The binder, a nanobody, covers a mostly helical surface on a tetratricopeptide repeat protein from Akkermansia sp. NBRC 115031. This surface mixes aromatic rings with polar and charged side chains, and the nanobody meets it with CDR2, CDR3 and part of its framework.

Target sequence: RAATLGDPEAQFEIANTFQSIGDRKSAVTWLMKAAEQGFTRAQVNLGYCYETGDGVAKDLDKSAEWYNKAANLGNGEAKYLLDKLKERQR

Starting nanobody: EVQLVESGGGLVQPGGSLRLSCVGSGRNVRLGASGWYRQAPGQEPEFLARIESDGSTYYADSVKGRFTISRDLAKSTVYLQMDYLKPEDTAVYYCNAVILPGGYYAWGQGTQVTVSS

The two are predicted to dock like this:
């Protein structure tokens, strides 16, 4: 399904491929493309990248922003991760 | 390539039980923090359960007391025991996990669970 590079699910799968081979910066690039289109699993993964500094500099504010976007779109995993992140920041 | 593969889904009557498995494939794969979620058609994923690296478990209120998450680290496997199933539990069930070494967040392909009389 890589033939539709504008498709957020395809972008997410490309990101997963880069993650699996250890190219973390490329993975983040593709996660961002899918996340900006509202693909909530990509938003969760991108938030996790910022939380851990994986492929981007660690940034807990950006992590919380991406988790919050996914949670507002109904993603329950993102809501859990956002709540846990807020607990650690207290 | 590391993949998460779910199994154990199927058709079950209300009140029945199923045990889902999620296995990480690949050489030297270890699972860190892991979880289960489900998605009904046209809806976003609903969080169900999570087991952290230290073994602490967390459950959504909708499944607390009926579902149990567990893991076998030697087999790179996380489980979801589902008891007293209801028709509203019908969905595709997905696992996720932090994949080690490397520390990236992976999502499985899903397994269908159907609860119907």
């Amino acid at each position: 399904r890589a033939a539709t590079l504008g498709d957020p699910e395809a972008q997410f799968e490309i990101a997963n491929t880069f993650q699996s081979i250890g190219d973390r910066k490329s993975a983040v690039t593709w996660l961002m493309k899918a996340a900006e289109q509202g693909f909530t699993r990509a938003q969760v993964n991108l938030g996790y990248c910022y939380e851990t500094g994986d492929g981007v500099a660690k940034d807990l504010d950006k992590s919380a922003e991406w988790y919050n976007k996914a949670a507002n779109l109904g993603n329950g995993e993102a809501k859990y991760l956002l709540d846990k992140l807020k607990e650690r920041q207290r | 390539e590391v993949q998460l593969v779910e199994s154990g889904g199927g058709l079950v009557q209300p009140g029945g039980s199923l045990r889902l498995s999620c296995v990480g494939s690949g050489r030297n794969v270890r699972l860190g923090a892991s979880g289960w979620y489900r998605q009904a058609p046209g809806q976003e994923p609903e969080f169900l359960a999570r087991i952290e690296s230290d073994g602490s478990t967390y459950y959504a209120d909708s499944v607390k007391g009926r579902f149990t998450i567990s893991r076998d680290l030697a087999k790179s496997t996380v489980y979801l025991q589902m008891d007293y199933l209801k028709p509203e539990d019908t969905a595709v069930y997905y696992c996720n996990a932090v994949i080690l070494p490397g520390g990236y967040y992976a999502w499985g392909q899903g397994t269908q669970v159907t609860v119907s009389s």

Numbering runs sequentially along each chain rather than following an antibody scheme, and all edits are in the binder. Every structure and outcome here is a computational prediction, untested by experiment. Each variant is built on the running best, initially the starting design, and compared with it.

Y58F+G102V+Y104R scores about level with the start and is set aside. In CDR2, F58 still rests on target Y80, suggesting that the binder's hydroxyl is dispensable. In CDR3, V102 loses glycine's backbone hydrogen bond to target R24, and R104 keeps target Q19 but leaves S20. Framework Y37 gains hydrogen bonds to target N75 and E77 while framework E44 loses its hold, so gains and losses may cancel.

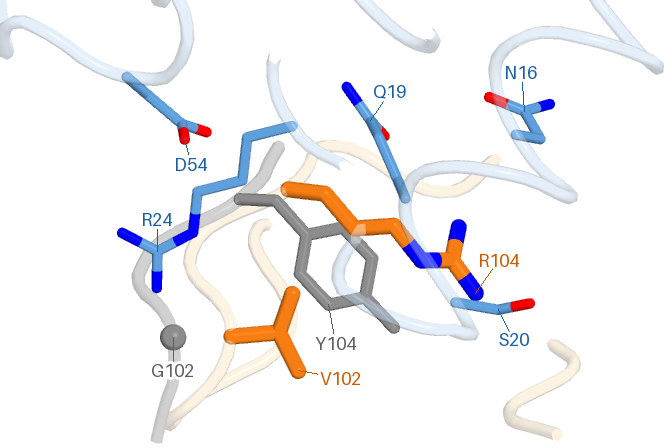
Y104R and G102V near target Q19, S20 and R24, with old side chains gray, new ones orange and target residues blue. Here and below, any dashes link polar atoms that lie close in one sampled model; the text counts only contacts that most of the models share.

N96S+G102K also ties with the start and is not kept. Serine, small and polar like asparagine, preserves the hydrogen bond from CDR3 position 96 to target E77. K102 trades the backbone bond to target R24 for a bond to the backbone of target S20, apparently an even exchange.

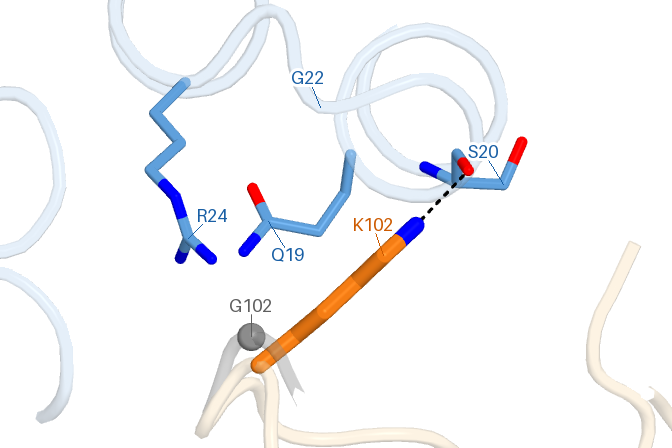
G102K beside target Q19, S20, G22 and R24.

R50V+G103F scores below the start. Binder R50, in CDR2, forms a salt bridge with target E77 and lies against Y80, while binder G103 only grazes target Y48 and D54. The variant cannot be placed reliably on the target. Valine cannot form that salt bridge, and phenylalanine may crowd CDR3, so either edit could be responsible.

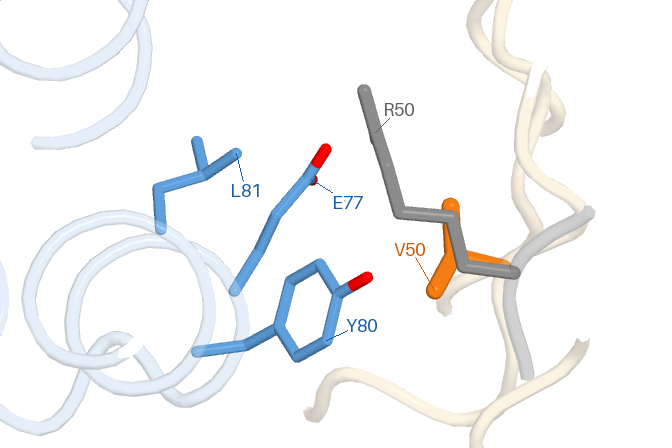
R50V with target E77, Y80 and L81.

G55D+G102Q+Y105M scores much the same as the start, which stays. Binder position 55 has no steady contact before or after, and Q102 keeps the backbone bond to target R24. M105 retains tyrosine's backbone bond to target N45 and its packing on Y48, but gives up packing on N45 and the hydrogen bond to E77. Tyrosine therefore seems replaceable in this part of CDR3.

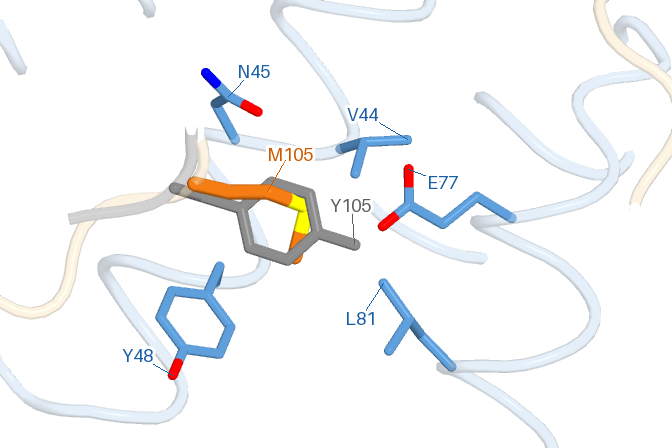
Y105M among target V44, N45, Y48 and E77.

E52Y scores below the start. The CDR2 glutamate hydrogen-bonds to target Y80, and with tyrosine in its place the binding geometry becomes uncertain. This edit stands alone, so the site may prefer a carboxylate, lack room for a ring, or both.

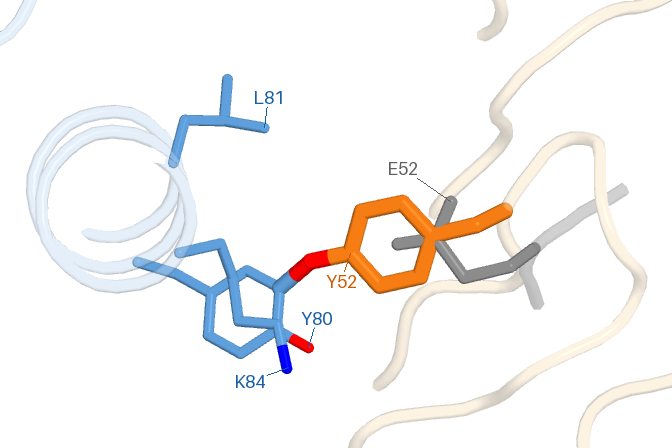
E52Y near target Y80, L81 and K84.

E52D+Y104M scores above the start and becomes the running best. The shorter D52 keeps the hydrogen bond to target Y80 and now packs against it too. M104 stays on target Q19 and exchanges S20 for R24. Binder Y37 again engages target N75 and E77 as binder E44 lets go, though that also happened in the first variant without benefit. Closer packing by either new side chain could explain the gain.

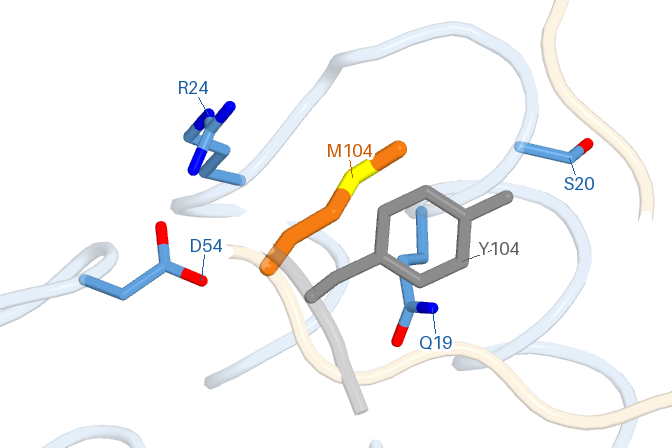
Y104M beside target Q19, S20, R24 and D54.

N96I scores far below the running best. Binder N96 hydrogen-bonds to target E77, whereas isoleucine hardly reaches it, and the nanobody shifts on the target. Since serine was tolerated, the likely problem is a branched, nonpolar side chain next to a carboxylate that needs polar partners.

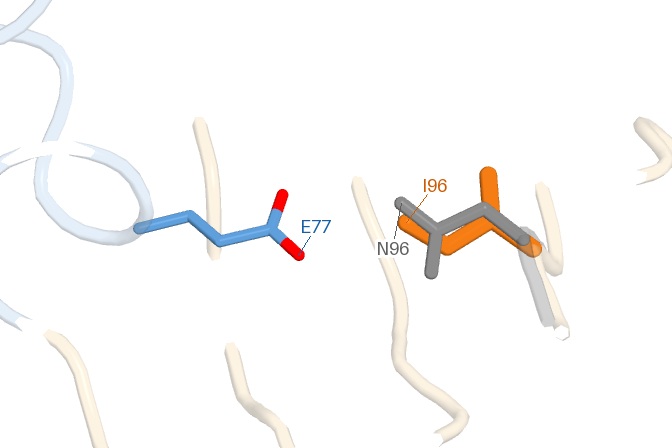
N96I next to target E77.

With Y58K+G102Y, the design scores well below the running best. No dependable arrangement emerges to replace the packing of binder Y58 on target Y80 and the backbone bond from binder G102 to target R24. Position 102 has accepted valine, lysine and glutamine, which casts suspicion on the lost ring at 58, although tyrosine at 102 is not tested alone.

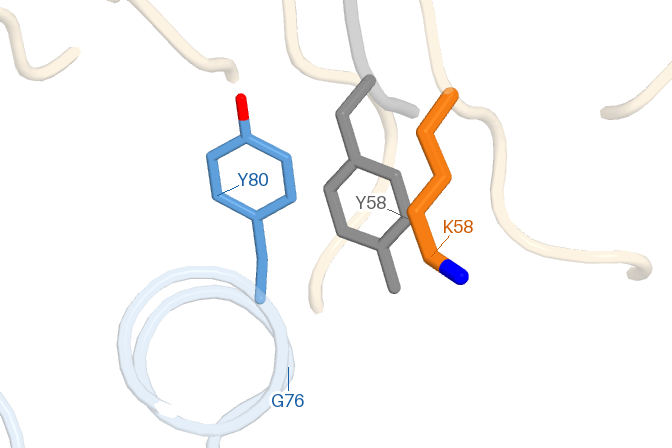
Y58K near target G76 and Y80.

Y105E scores far below the running best. Binder Y105 lies against target V44, N45 and Y48 and hydrogen-bonds to E77, while the glutamate variant has no trustworthy placement. Neutral methionine was tolerated, so repulsion from target E77 is a more plausible cause than loss of the ring.

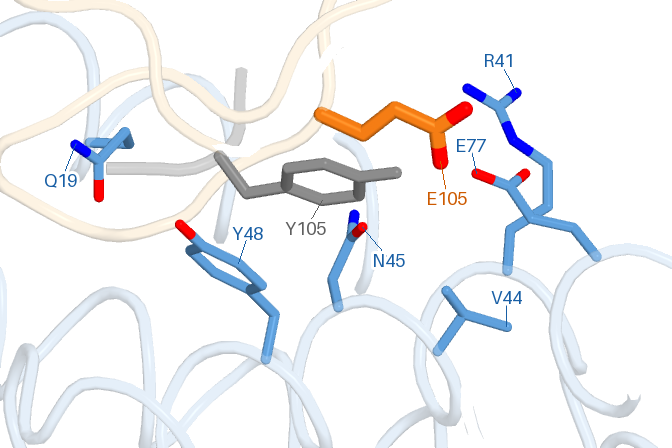
Y105E among target V44, N45, Y48 and E77.

D52W likewise scores a long way below the running best. It removes the aspartate that bonds to and packs against target Y80, and the complex is no longer predicted with confidence. As with tyrosine earlier, a large aromatic group seems a poor substitute for an acid here.

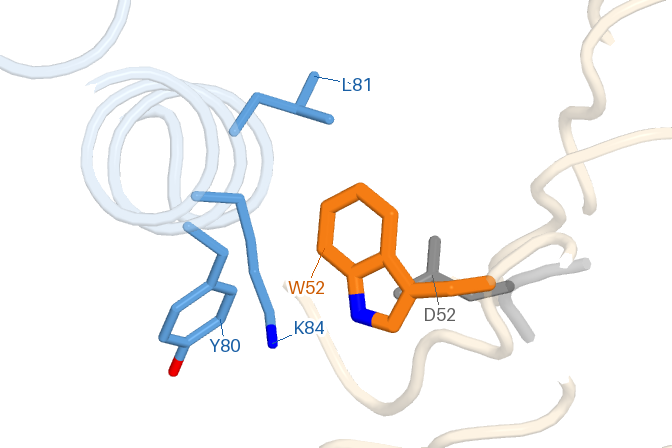
D52W near target Y80, L81 and K84.

Y105R scores far above the running best and takes its place. Arginine keeps the packing on target N45 and Y48, though not V44, and turns the hydrogen bond with E77 into a salt bridge. It also hydrogen-bonds to target N45 and, through its backbone, to Q19 and N45. Framework P45 and Y94 gain contact with target F39 and R41 respectively, while binder N96 loses its bond to E77. With glutamate scoring poorly and methionine tolerated, the natural inference is that this site rewards a long, positive side chain.

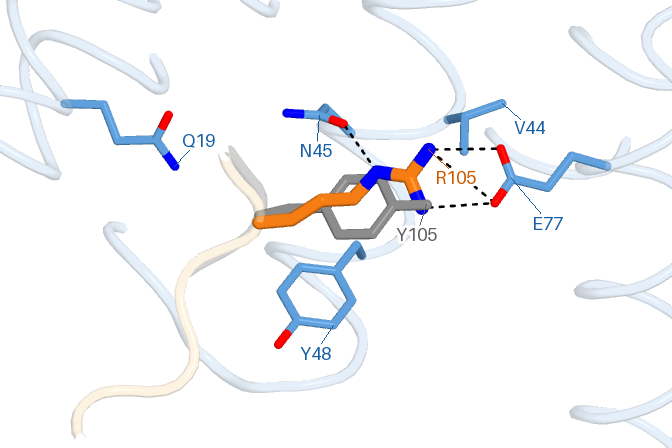
Y105R among target Q19, N45, Y48 and E77.

D52R+N96P scores far below the new running best. Binder D52 holds target Y80, binder N96 by now only brushes target E77, and changing both leaves the docking unresolved. Arginine reverses the charge at 52 and proline constrains the backbone at the base of CDR3, so the cause cannot be assigned.

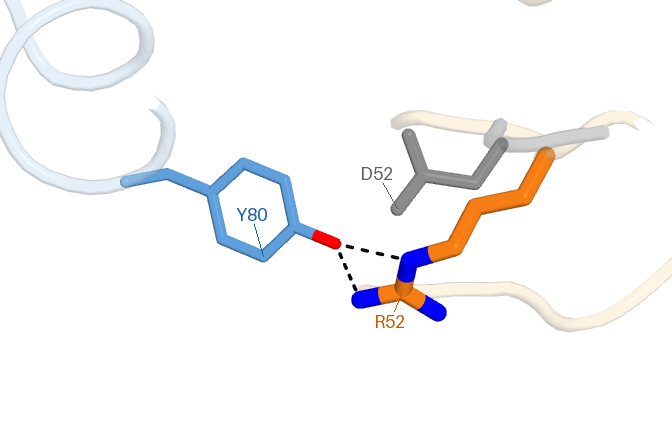
D52R beside target Y80.

For R50N+A106N, the score is far below that of the running best. Binder R50 packs on target E77 and Y80 and pairs its charge with E77, whereas A106 in CDR3 has only a glancing contact with target Q19. The variant yields no reliable complex. Losing the salt bridge is a likely cause, but both replacements of R50 come with a second edit.

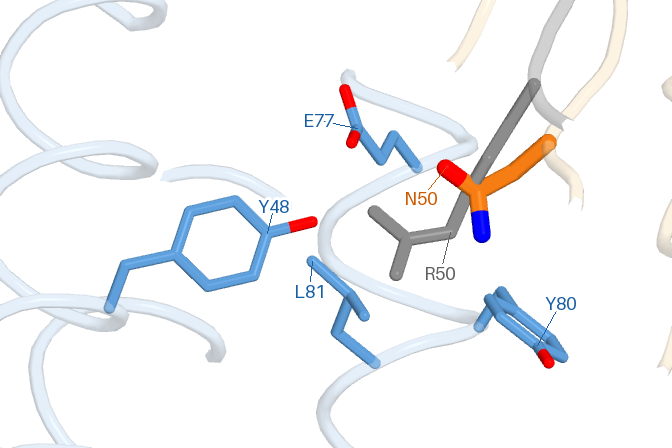
R50N with target Y48, E77, Y80 and L81.

Y58L, on its own, scores far below the running best. The binder's tyrosine rests on target Y80, and with leucine the nanobody finds no convincing placement. Leucine is hydrophobic too, so the tolerance of phenylalanine suggests that the flat aromatic face is what counts.

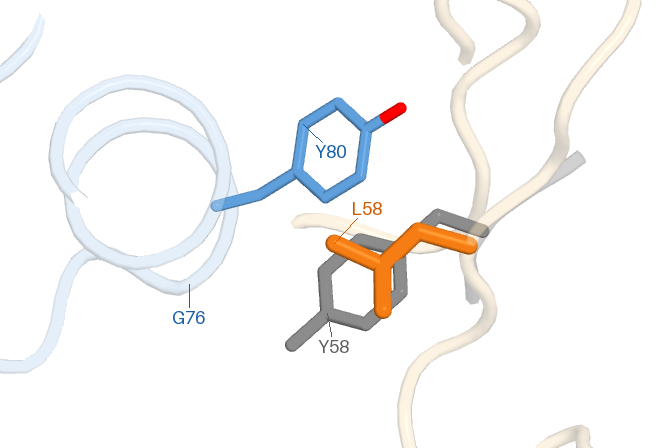
Y58L near target G76 and Y80.

Y58A+V98I+A106Q scores well below the running best. A58 still touches target Y80, and I98 in CDR3 packs on target Y48 as valine does. Q106 reaches target Q19 and S20, bonding to the Q19 backbone, and binder W107 gains a backbone bond to target N16. However, binder P45 and Y94 lose their packing, and binder R105 loses its backbone bond to target N45. The contacts alone do not clearly explain so large a drop; the missing ring at 58 is a reasonable suspect.

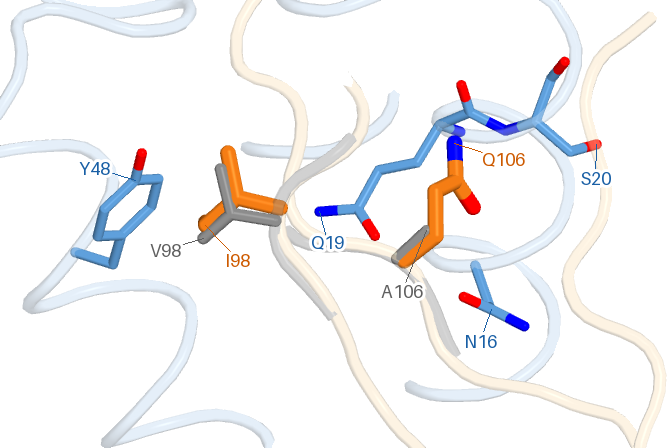
A106Q and V98I with target N16, Q19, S20 and Y48.

G102D+M104R+A106Q scores above the running best and is carried forward. Where glycine now barely meets target R24, D102 adds packing, a backbone hydrogen bond and a salt bridge. R104 keeps methionine's contact with target Q19, bonds to its backbone and packs on R24, a nearby like charge that D102 may offset. Q106 goes well beyond alanine, packing on target Q19 and S20 and bonding to the N16 side chain and the backbones of N16 and S20. Binder W107 gains a backbone bond to target N16, while binder R105 loses its own to Q19. The gain belongs to the set, since R104 and Q106 each appeared earlier without an improvement.

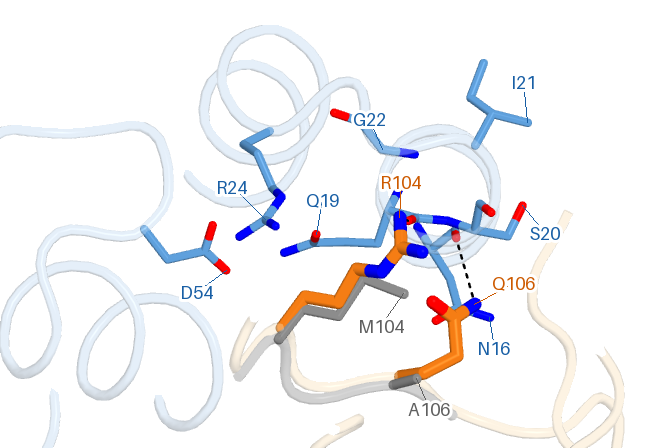
M104R and A106Q beside target N16, Q19, S20 and R24.

G103R+R105Q scores far below the running best. Binder G103 now makes a backbone hydrogen bond to target Y48, and binder R105 engages target N45, Y48 and E77. With both replaced, the predicted binding mode is uncertain. Glutamine cannot supply the salt bridge, and arginine may not fit where glycine sits, so both edits may contribute.

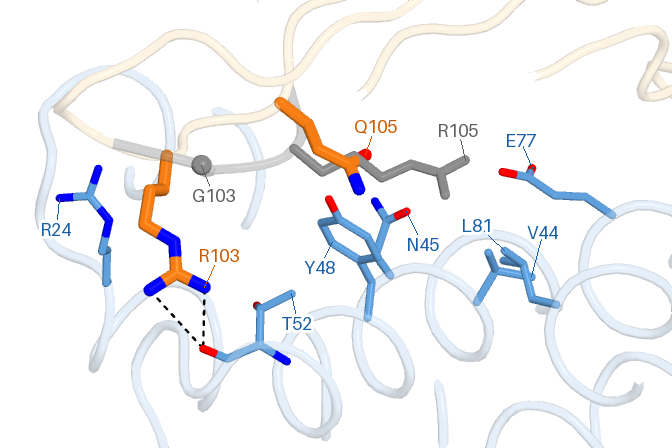
R105Q and G103R with target R24, N45, Y48 and E77.

Y58V scores far below the running best. Valine removes the ring that lies on target Y80, and no confident structure of the complex results. This echoes leucine and supports the inference that an aliphatic side chain cannot do the ring's job.

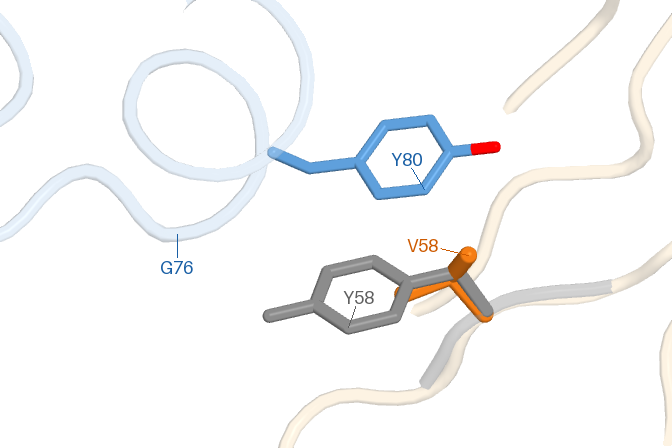
Y58V near target G76 and Y80, with the variant overlaid on the earlier design's pose.

The overall best design is E52D+G102D+Y104R+Y105R+A106Q, written relative to the start. It scores far above the starting nanobody, and its interface is predicted with confidence.

Final nanobody: EVQLVESGGGLVQPGGSLRLSCVGSGRNVRLGASGWYRQAPGQEPEFLARIDSDGSTYYADSVKGRFTISRDLAKSTVYLQMDYLKPEDTAVYYCNAVILPDGRRQWGQGTQVTVSS

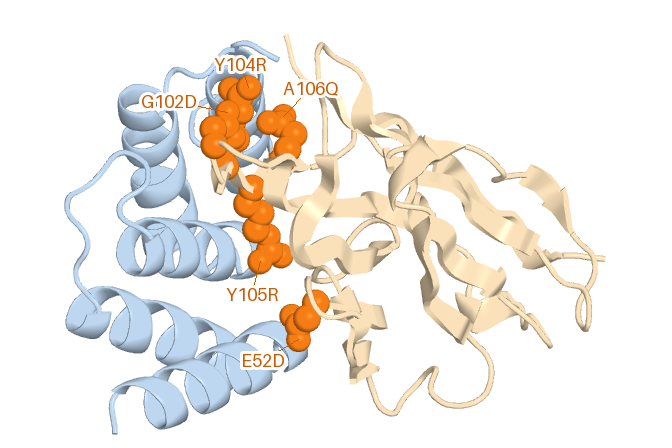
The whole final complex, with the target pale blue, the binder pale orange and side chains that differ from the start as orange spheres.

The predictions favor a binder that satisfies target E77 and Y80 together. For E77, that means arginine at binder position 105, the clearest single gain, and probably keeping R50. For Y80, it means an aromatic ring at binder position 58 and an acid at 52, with aspartate in the best design.

Along target N16, Q19, S20 and R24, the favored combination is binder D102, R104 and Q106, which supplies a salt bridge and hydrogen bonds to the target backbone. Binder V98 and G103 meet target Y48, while framework Y37, P45, F47, Y94 and W107 complete the modelled interface around target F12, F39, R41, N45 and N75 to E77.

On the binder, the predictions argue against a negative charge at 105, large aromatics at 52, aliphatic side chains at 58 and isoleucine at 96, where small polar residues are tolerated. Replacing R50 or G103 also looks risky, although neither is tested alone.